User: The target, a BolA/IbaG family iron-sulfur metabolism protein from Bdellovibrionales, is: MPENKNLFPEITDLGYNACSMTAEEMEKRLKATYPQSTVAVIDSRGDQHHFEIRIKAPELETKTLIERHQEIMSVFDKELKSGEIHALSIKTL

The starting nanobody is: EVQLVESGGGLVQAGGSLRLSCVASGINANMPFMAWYRQPPGNERDWVATIYEDTINYADSVKGRFTVSRDNAKNTLYLQMNSLEPEDTATYYCWDLLAMIWGQGTLVTVSS

Computed backbone of the complex, before any changes:
């Protein structure tokens, strides 16, 4: 870490650990991606790592099950890569 | 559709090694998004590792001892387990995140 005489906060001290993934945040992101959707996200183990997503959206109704899962998982691509999310269970309605 | 079959479990002494396999079969049996879980006797399934495309994340309890790899030509996911401890005793399952299916499990018993 730099030993600075300046009062610069380190760029990594803010924000990158402040946003734990929560069911509420996942719901917001899914609603933003699918504005006409009905969404519920459940922290299925209470561990902030395993989530069940229940979603109904017009954009998904014409897609195969695998296509729906792929698209929904891609919304959380960063969190799946970082290990913040260990796995998702997806139910399209 | 897709089916997953784990194998390679067995009885091993503490400090030993085992390699588990998870073979995918069926239409579009690609394995870009996979996970390993384990279920100790009388307990819930615990997360072991997730493969998400080219990124692999491990549970803290297995980091440095377990390694996940994939052979796409064989549609096979591997779990190399080294420095095994009695606490690693469990039925090990692979999980396909896209298809949302489990394999049947393979039992690993680590004796002291």
């Amino acid at each position: 870490m730099p030993e600075n005489k300046n009062l610069f906060p380190e760029i990594t001290d803010l924000g990158y650990n402040a946003c734990s993934m929560t069911a509420e945040e996942m719901e917001k992101r899914l609603k933003a991606t699918y504005p006409q959707s009905t969404v519920a996200v459940i922290d299925s183990r209470g561990d902030q790592h395993h989530f069940e997503i229940r979603i109904k959206a017009p954009e998904l109704e014409t897609k195969t099950l695998i296509e729906r899962h792929q698209e929904i998982m891609s919304v959380f691509d960063k969190e799946l890569k970082s290990g913040e999310i260990h796995a998702l269970s997806i139910k399209t309605l | 559709e897709v089916q997953l079959v784990e194998s390679g479990g067995g009885l091993v002494q503490a400090g030993g090694s085992l390699r588990l396999s998870c073979v995918a079969s069926g239409i579009n049996a690609n394995m870009p998004f996979m996970a390993w879980y384990r279920q100790p006797p009388g307990n819930e399934r615990d997360w072991v590792a997730t493969i998400y495309e080219d990124t692999i994340n491990y549970a803290d309890s297995v980091k440095g001892r377990f390694t996940v790899s994939r052979d796409n030509a064989k549609n096979t996911l591997y779990l190399q387990m080294n420095s095994l401890e009695p606490e690693d005793t469990a039925t090990y399952y692979c999980w396909d995140l896209l298809a949302m299916i489990w394999g049947q499990g393979t039992l690993v018993t680590v004796s002291s």

Where do they meet?

Reply: The site spans the target's helical residues from Ile66 to Ser82, the stretch from Gly83 to Ile90, and Arg45 and His50. The nanobody brings its CDR loops and part of its framework to this surface. Numbering is sequential along each chain, with no antibody scheme. All structures and binding changes here are computational predictions, not measurements. Each trial is compared with the reference, the best design so far.

User: What does A99L do in CDR3?

Reply: It is predicted to boost binding and becomes the reference. Ala99 only grazes the target's Ile66, whereas leucine reaches far enough to nestle against it, probably burying more hydrophobic surface.

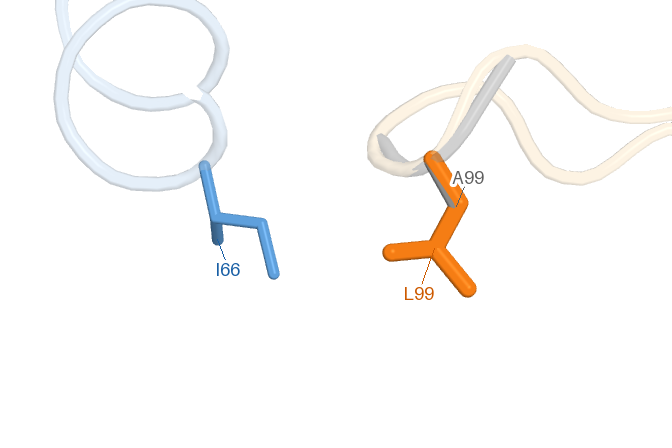
A99L beside Ile66, with the old side chain gray, the new one orange and the target's residues blue. In every panel, a dashed line is a polar contact in that particular model; the text follows the consensus of the predictions, so the two can differ.

User: And F33Y/L97A/L98M, in CDR1 and CDR3?

Reply: That ranks far worse. Tyr33 adds contacts with the target's Leu80 and Leu88, including a hydrogen bond to the Leu88 backbone, and Met98 keeps leucine's partners. Ala97, however, largely loses touch with the target's Met73. That lost packing may be the cost, but no substitution is isolated.

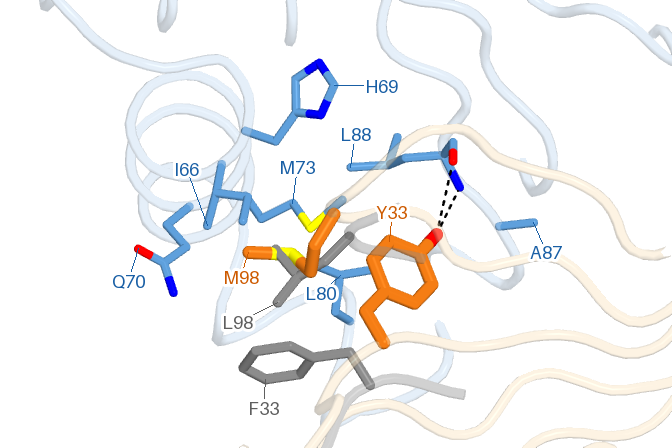
L98M and F33Y near the target's His69, Gln70, Met73 and Leu88.

User: What about T50I/Y52L/L98M, in CDR2 and CDR3?

Reply: The predicted effect is strongly negative, and the nanobody cannot be placed reliably. In the reference, Thr50 hydrogen-bonds to the target's His86 backbone and Tyr52 to its Asp77. Neither replacement has a hydroxyl to do this, which may contribute.

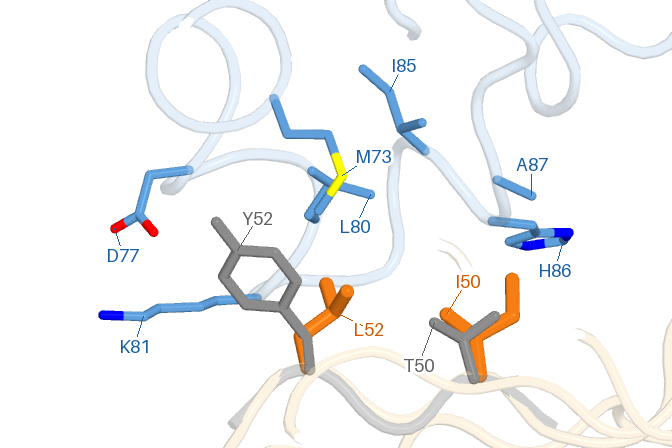
Y52L and T50I laid onto the earlier pose, near the target's Asp77, Lys81 and His86.

User: How does L98G fare alone?

Reply: It ranks far worse, with no dependable binding mode. Leu98 in CDR3 lies against the target's His69, Gln70 and Met73, and its backbone hydrogen-bonds to His69. Glycine removes the side chain and loosens the backbone, so it probably sacrifices both packing and loop shape.

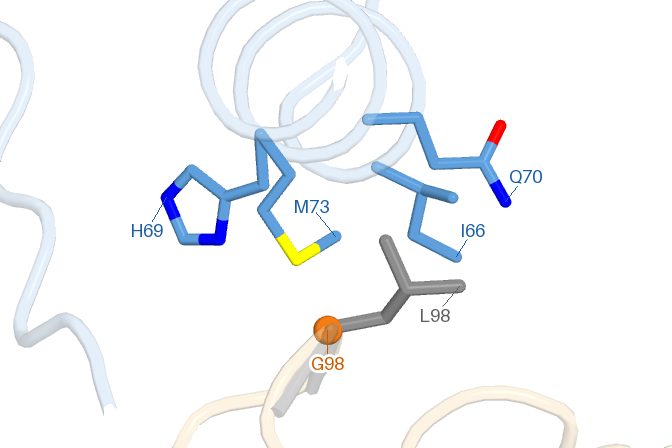
L98G beside the target's Ile66, His69, Gln70 and Met73.

User: What happens with E53L/N57Y/L99F?

Reply: This is predicted to diminish binding sharply, and the pose becomes uncertain. In CDR2, it removes Glu53's salt bridge with the target's Lys81 and the Asn57 amide that bonds to that lysine's backbone. It also puts a bulky ring where Leu99 meets the target's Ile66. Any of these could matter.

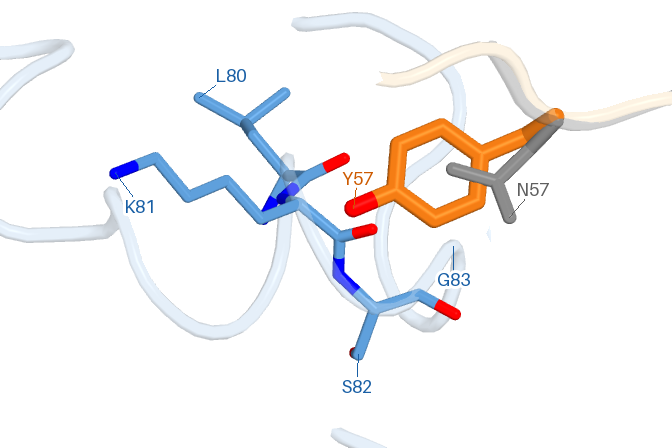
N57Y laid onto the earlier pose, beside the target's Leu80 to Gly83.

User: And E53D/W95F/M100S?

Reply: It ranks worse. The shorter Asp53 makes no lasting target contact, and Phe95 skims the target's Leu88 just as tryptophan does. Ser100 trades methionine's packing against the target's His69, Ser89 and Ile90 for a hydrogen bond to the Ile90 backbone, which apparently does not offset the combined losses.

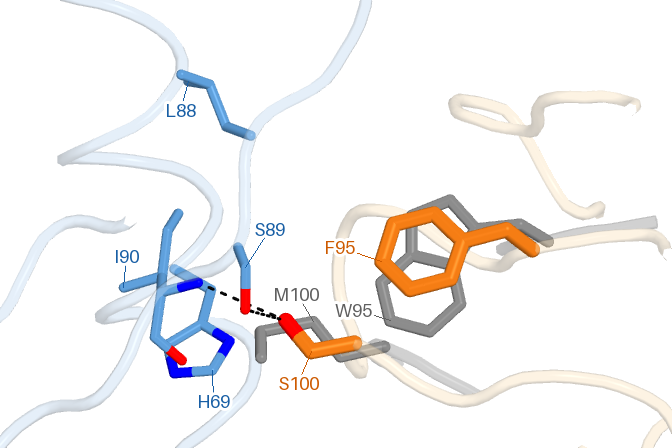
M100S and W95F near the target's His69, Leu88, Ser89 and Ile90.

User: What does N28G do in CDR1?

Reply: The predicted effect is about neutral, so the reference stays. Neither asparagine nor glycine engages the target steadily here, leaving little to gain or lose.

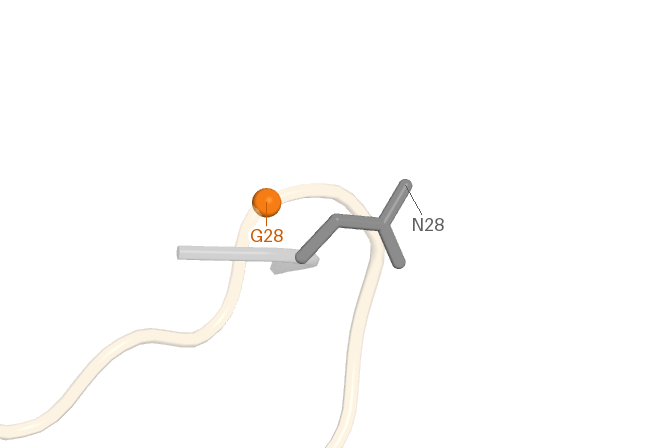
N28G, with no target residue close enough to be drawn.

User: How about P32Y/E53K/M100N, one in each CDR?

Reply: The combination ranks better and is the new reference. Glu53 pairs with the target's Lys81 but sits near the like charge of its Asp77. Lys53 turns that repulsion into a salt bridge with Asp77, a plausible though unisolated source of the gain. Position 32 stays off the interface, and Asn100 merely brushes the target's Ser89.

Elsewhere, the nanobody's Asn28 now reaches Ile66 and its Asn57 adds a bond to the Leu80 backbone, while its Trp47 loses contact with His50.

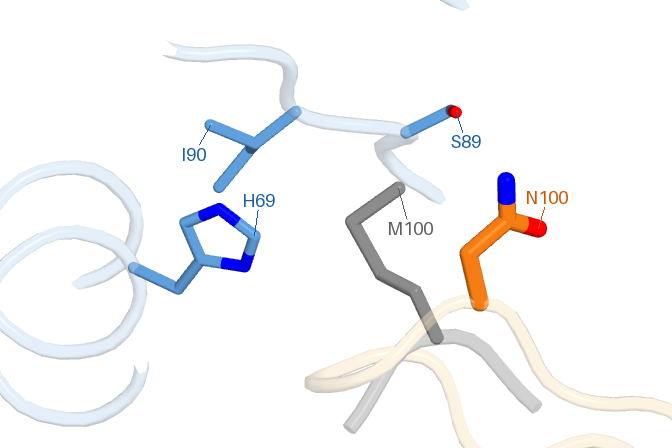
M100N beside the target's His69, Ser89 and Ile90.

User: What about N28K/Y52R/N57Y, in CDR1 and CDR2?

Reply: It ranks far worse, and no convincing complex emerges. Arginine could in principle pair with the target's Asp77, but may not reproduce how Tyr52's ring covers Met73, Leu80 and Lys81. Asn57's bonds to the target backbone and Asn28's contact with Ile66 are also at stake, so the cause is unresolved.

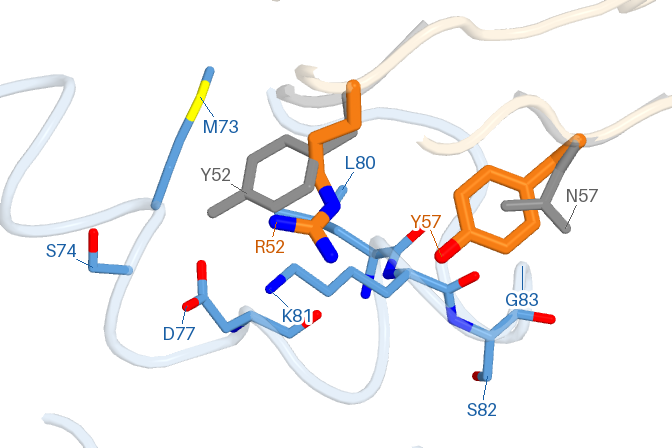
Y52R and N57Y laid onto the earlier pose, near the target's Met73, Asp77, Leu80 and Lys81.

User: And N28R/K53E/L97K?

Reply: Predicted binding falls steeply, with no settled pose. Glu53 gives up lysine's salt bridge with the target's Asp77, but earlier references dock with glutamate there. The other changes therefore probably contribute, placing charges where Asn28 meets the target's nonpolar Ile66 and Leu97 meets its Ala87.

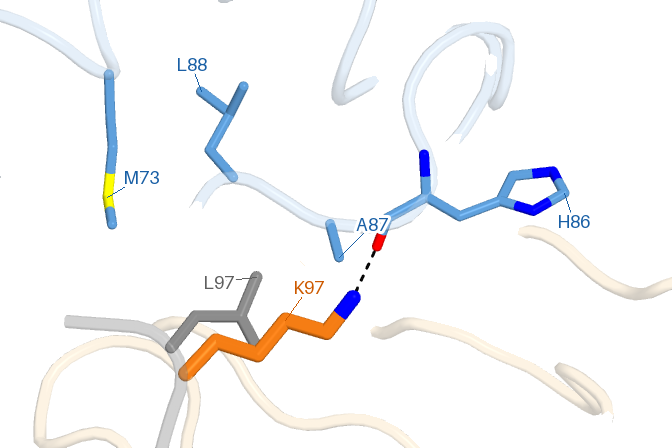
L97K near the target's Met73, His86, Ala87 and Leu88.

User: What does T50V do in CDR2?

Reply: It is predicted to diminish binding. Valine is about threonine's size but lacks the hydroxyl, so the hydrogen bond to the target's His86 backbone gives way to a faint contact. That bond seems to matter, as the ranking falls despite a new salt bridge between the nanobody's Asp46 and the target's Arg45.

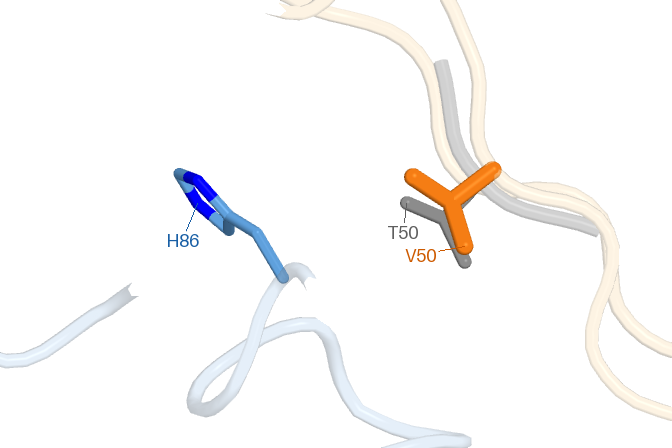
T50V beside the target's His86.

User: How does F33M/Y52L/L97D rank?

Reply: Far worse, with the binding mode left undefined. It removes the Phe33 and Tyr52 rings, both of which touch the target's Met73, along with Tyr52's bond to Asp77. It also sets a carboxylate where Leu97 meets the target's Ala87. Lost packing and a buried charge are both possible causes.

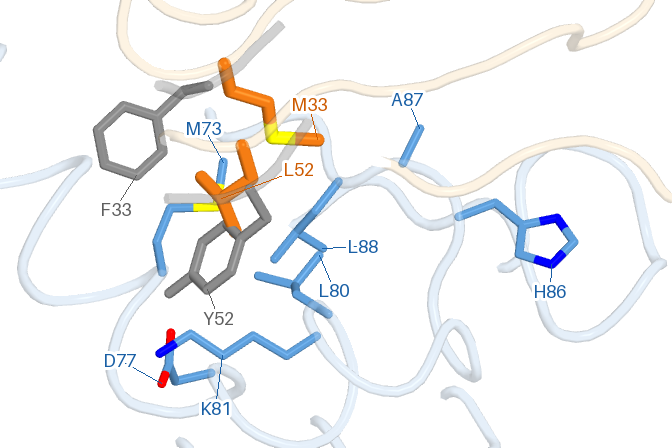
Y52L and F33M near the target's Met73, Asp77, Leu80 and Lys81.

User: What about F33Y/T55V/N100L, across the three CDRs?

Reply: The predicted effect is positive, and all three carry forward into the reference. Leu100 rests firmly against the target's Ser89, which asparagine hardly reaches. Val55 keeps threonine's contact with Lys81, and Tyr33 keeps Met73 while losing Gln70. Fuller packing at 100 may help, though the credit cannot be divided. Tyr33's presence here suggests it is not the main problem in F33Y/L97A/L98M.

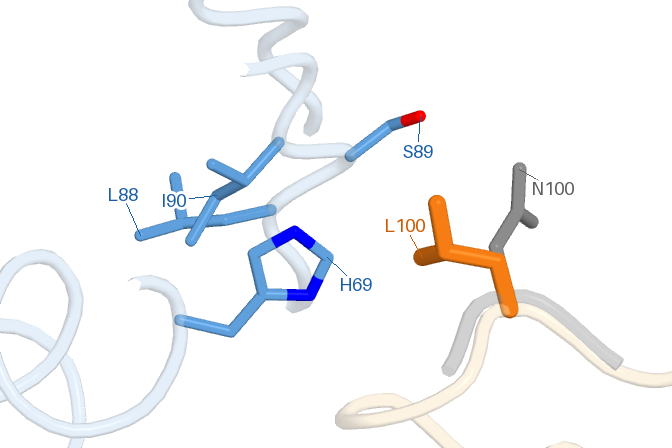
N100L beside the target's His69, Leu88, Ser89 and Ile90.

User: And N57R/L98F/L99P?

Reply: This ranks far worse and yields no trustworthy pose. Arginine replaces the short amide that bonds to the target's Leu80 and Lys81 backbone. In CDR3, two leucines touching the target's Ile66 give way to a rigid ring and a backbone-restricting proline, which could distort the loop.

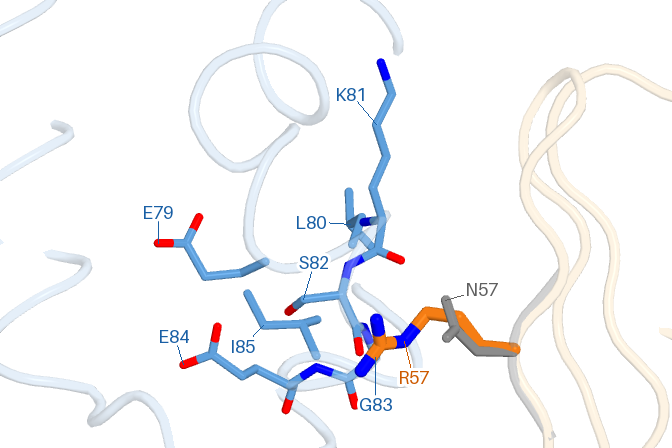
N57R laid onto the earlier pose, near the target's Leu80, Lys81 and Gly83.

User: What happens with Y33I/L97F/L99A?

Reply: The predicted effect is heavily negative, and the nanobody's placement is unclear. L99A undoes the earlier gain against the target's Ile66, but the starting design docks with alanine there. Losing the Tyr33 ring against the target's Met73, or enlarging the lightly contacting Leu97, probably adds to the damage.

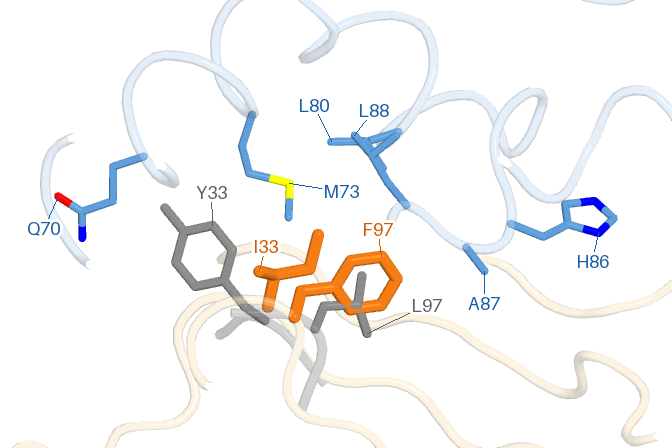
L97F and Y33I near the target's Met73, Leu80, Ala87 and Leu88.

User: How does K53F fare in CDR2?

Reply: It ranks worse. Lysine's salt bridge with the target's Asp77 becomes a glancing contact from an uncharged ring. As a lone substitution, it supports the inference that positive charge helps here.

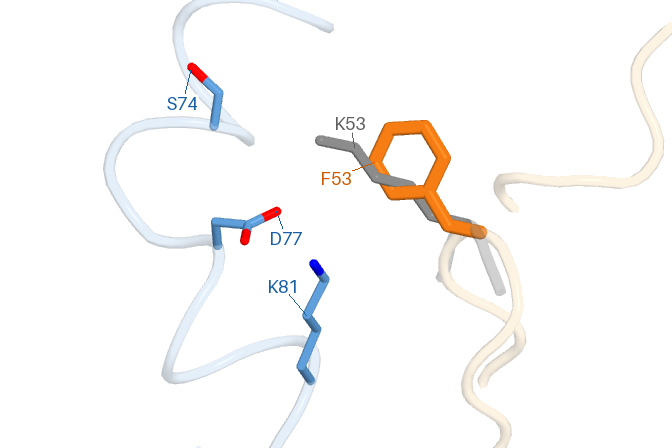
K53F near the target's Ser74, Asp77 and Lys81.

User: And Y52D, next door?

Reply: It is predicted to diminish binding greatly, leaving no reliable pose. Tyr52 spreads across the target's Met73, Asp77, Leu80 and Lys81 and hydrogen-bonds to Asp77. Aspartate is too small to cover that surface and would probably repel Asp77.

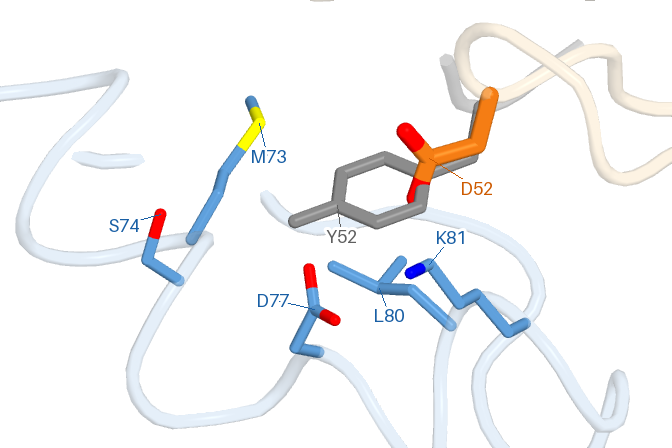
Y52D laid onto the earlier pose, near the target's Met73, Asp77, Leu80 and Lys81.

User: What about Y52W/L97V/L100I, in CDR2 and CDR3?

Reply: It ranks far worse, and the complex is poorly defined, although each substitution looks conservative. Tryptophan is larger than Tyr52 and lacks its hydroxyl for the target's Asp77. Valine and isoleucine branch closer to the backbone than leucine, which may alter the fit near the target's Ala87 and Ser89. Their separate effects are unknown.

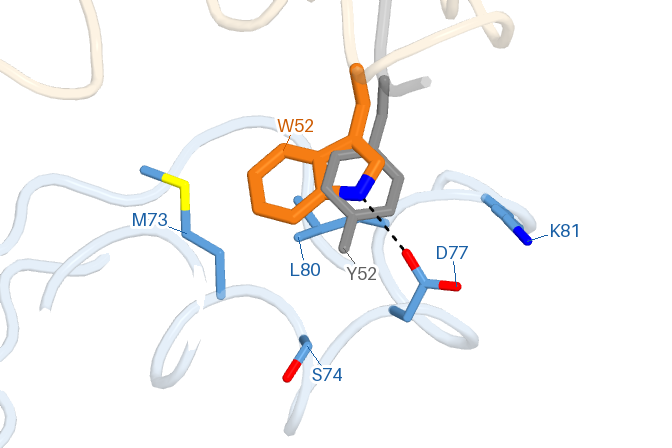
Y52W near the target's Met73, Asp77, Leu80 and Lys81.

User: Which design is best overall?

Reply: The one carrying P32Y/F33Y/E53K/T55V/A99L/M100L ranks far better than the start and has a confidently predicted interface. Its sequence is: EVQLVESGGGLVQAGGSLRLSCVASGINANMYYMAWYRQPPGNERDWVATIYKDVINYADSVKGRFTVSRDNAKNTLYLQMNSLEPEDTATYYCWDLLLLIWGQGTLVTVSS

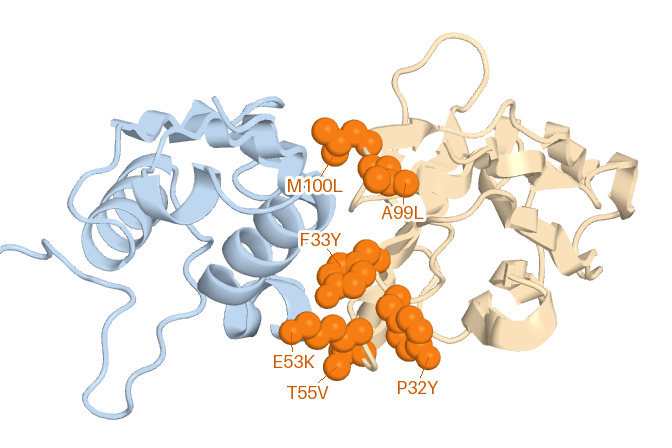
The whole final complex, with the target pale blue, the nanobody pale orange and the side chains that differ from the start as orange spheres.

User: So what does this target want from a binder?

Reply: The predictions favor hydrophobic packing from CDR3 and well-placed polar groups in CDR2. Single substitutions give the clearest evidence: leucines at 98 and 99 against the target's helix around Ile66, Tyr52 covering Met73 to Lys81 and bonding to Asp77, Lys53 pairing with Asp77, and Thr50's hydroxyl reaching the His86 backbone.

Combined trials point more tentatively to an aromatic ring at 33 against the target's Met73, Asn57 for its Leu80 and Lys81 backbone, leucine at 97, and leucine at 100 against its Ser89. Framework residues Tyr37, Arg45 and Trp47 also touch the target but are untested.

The predictions disfavor stripping the side chain at 98, shrinking 99, losing the hydroxyl at 50 or the positive charge at 53, and placing an acid at 52. Every variant that changes Tyr52, Asn57 or Leu97 ranks far worse, though nearly always alongside other substitutions, so those residues are safest left in place.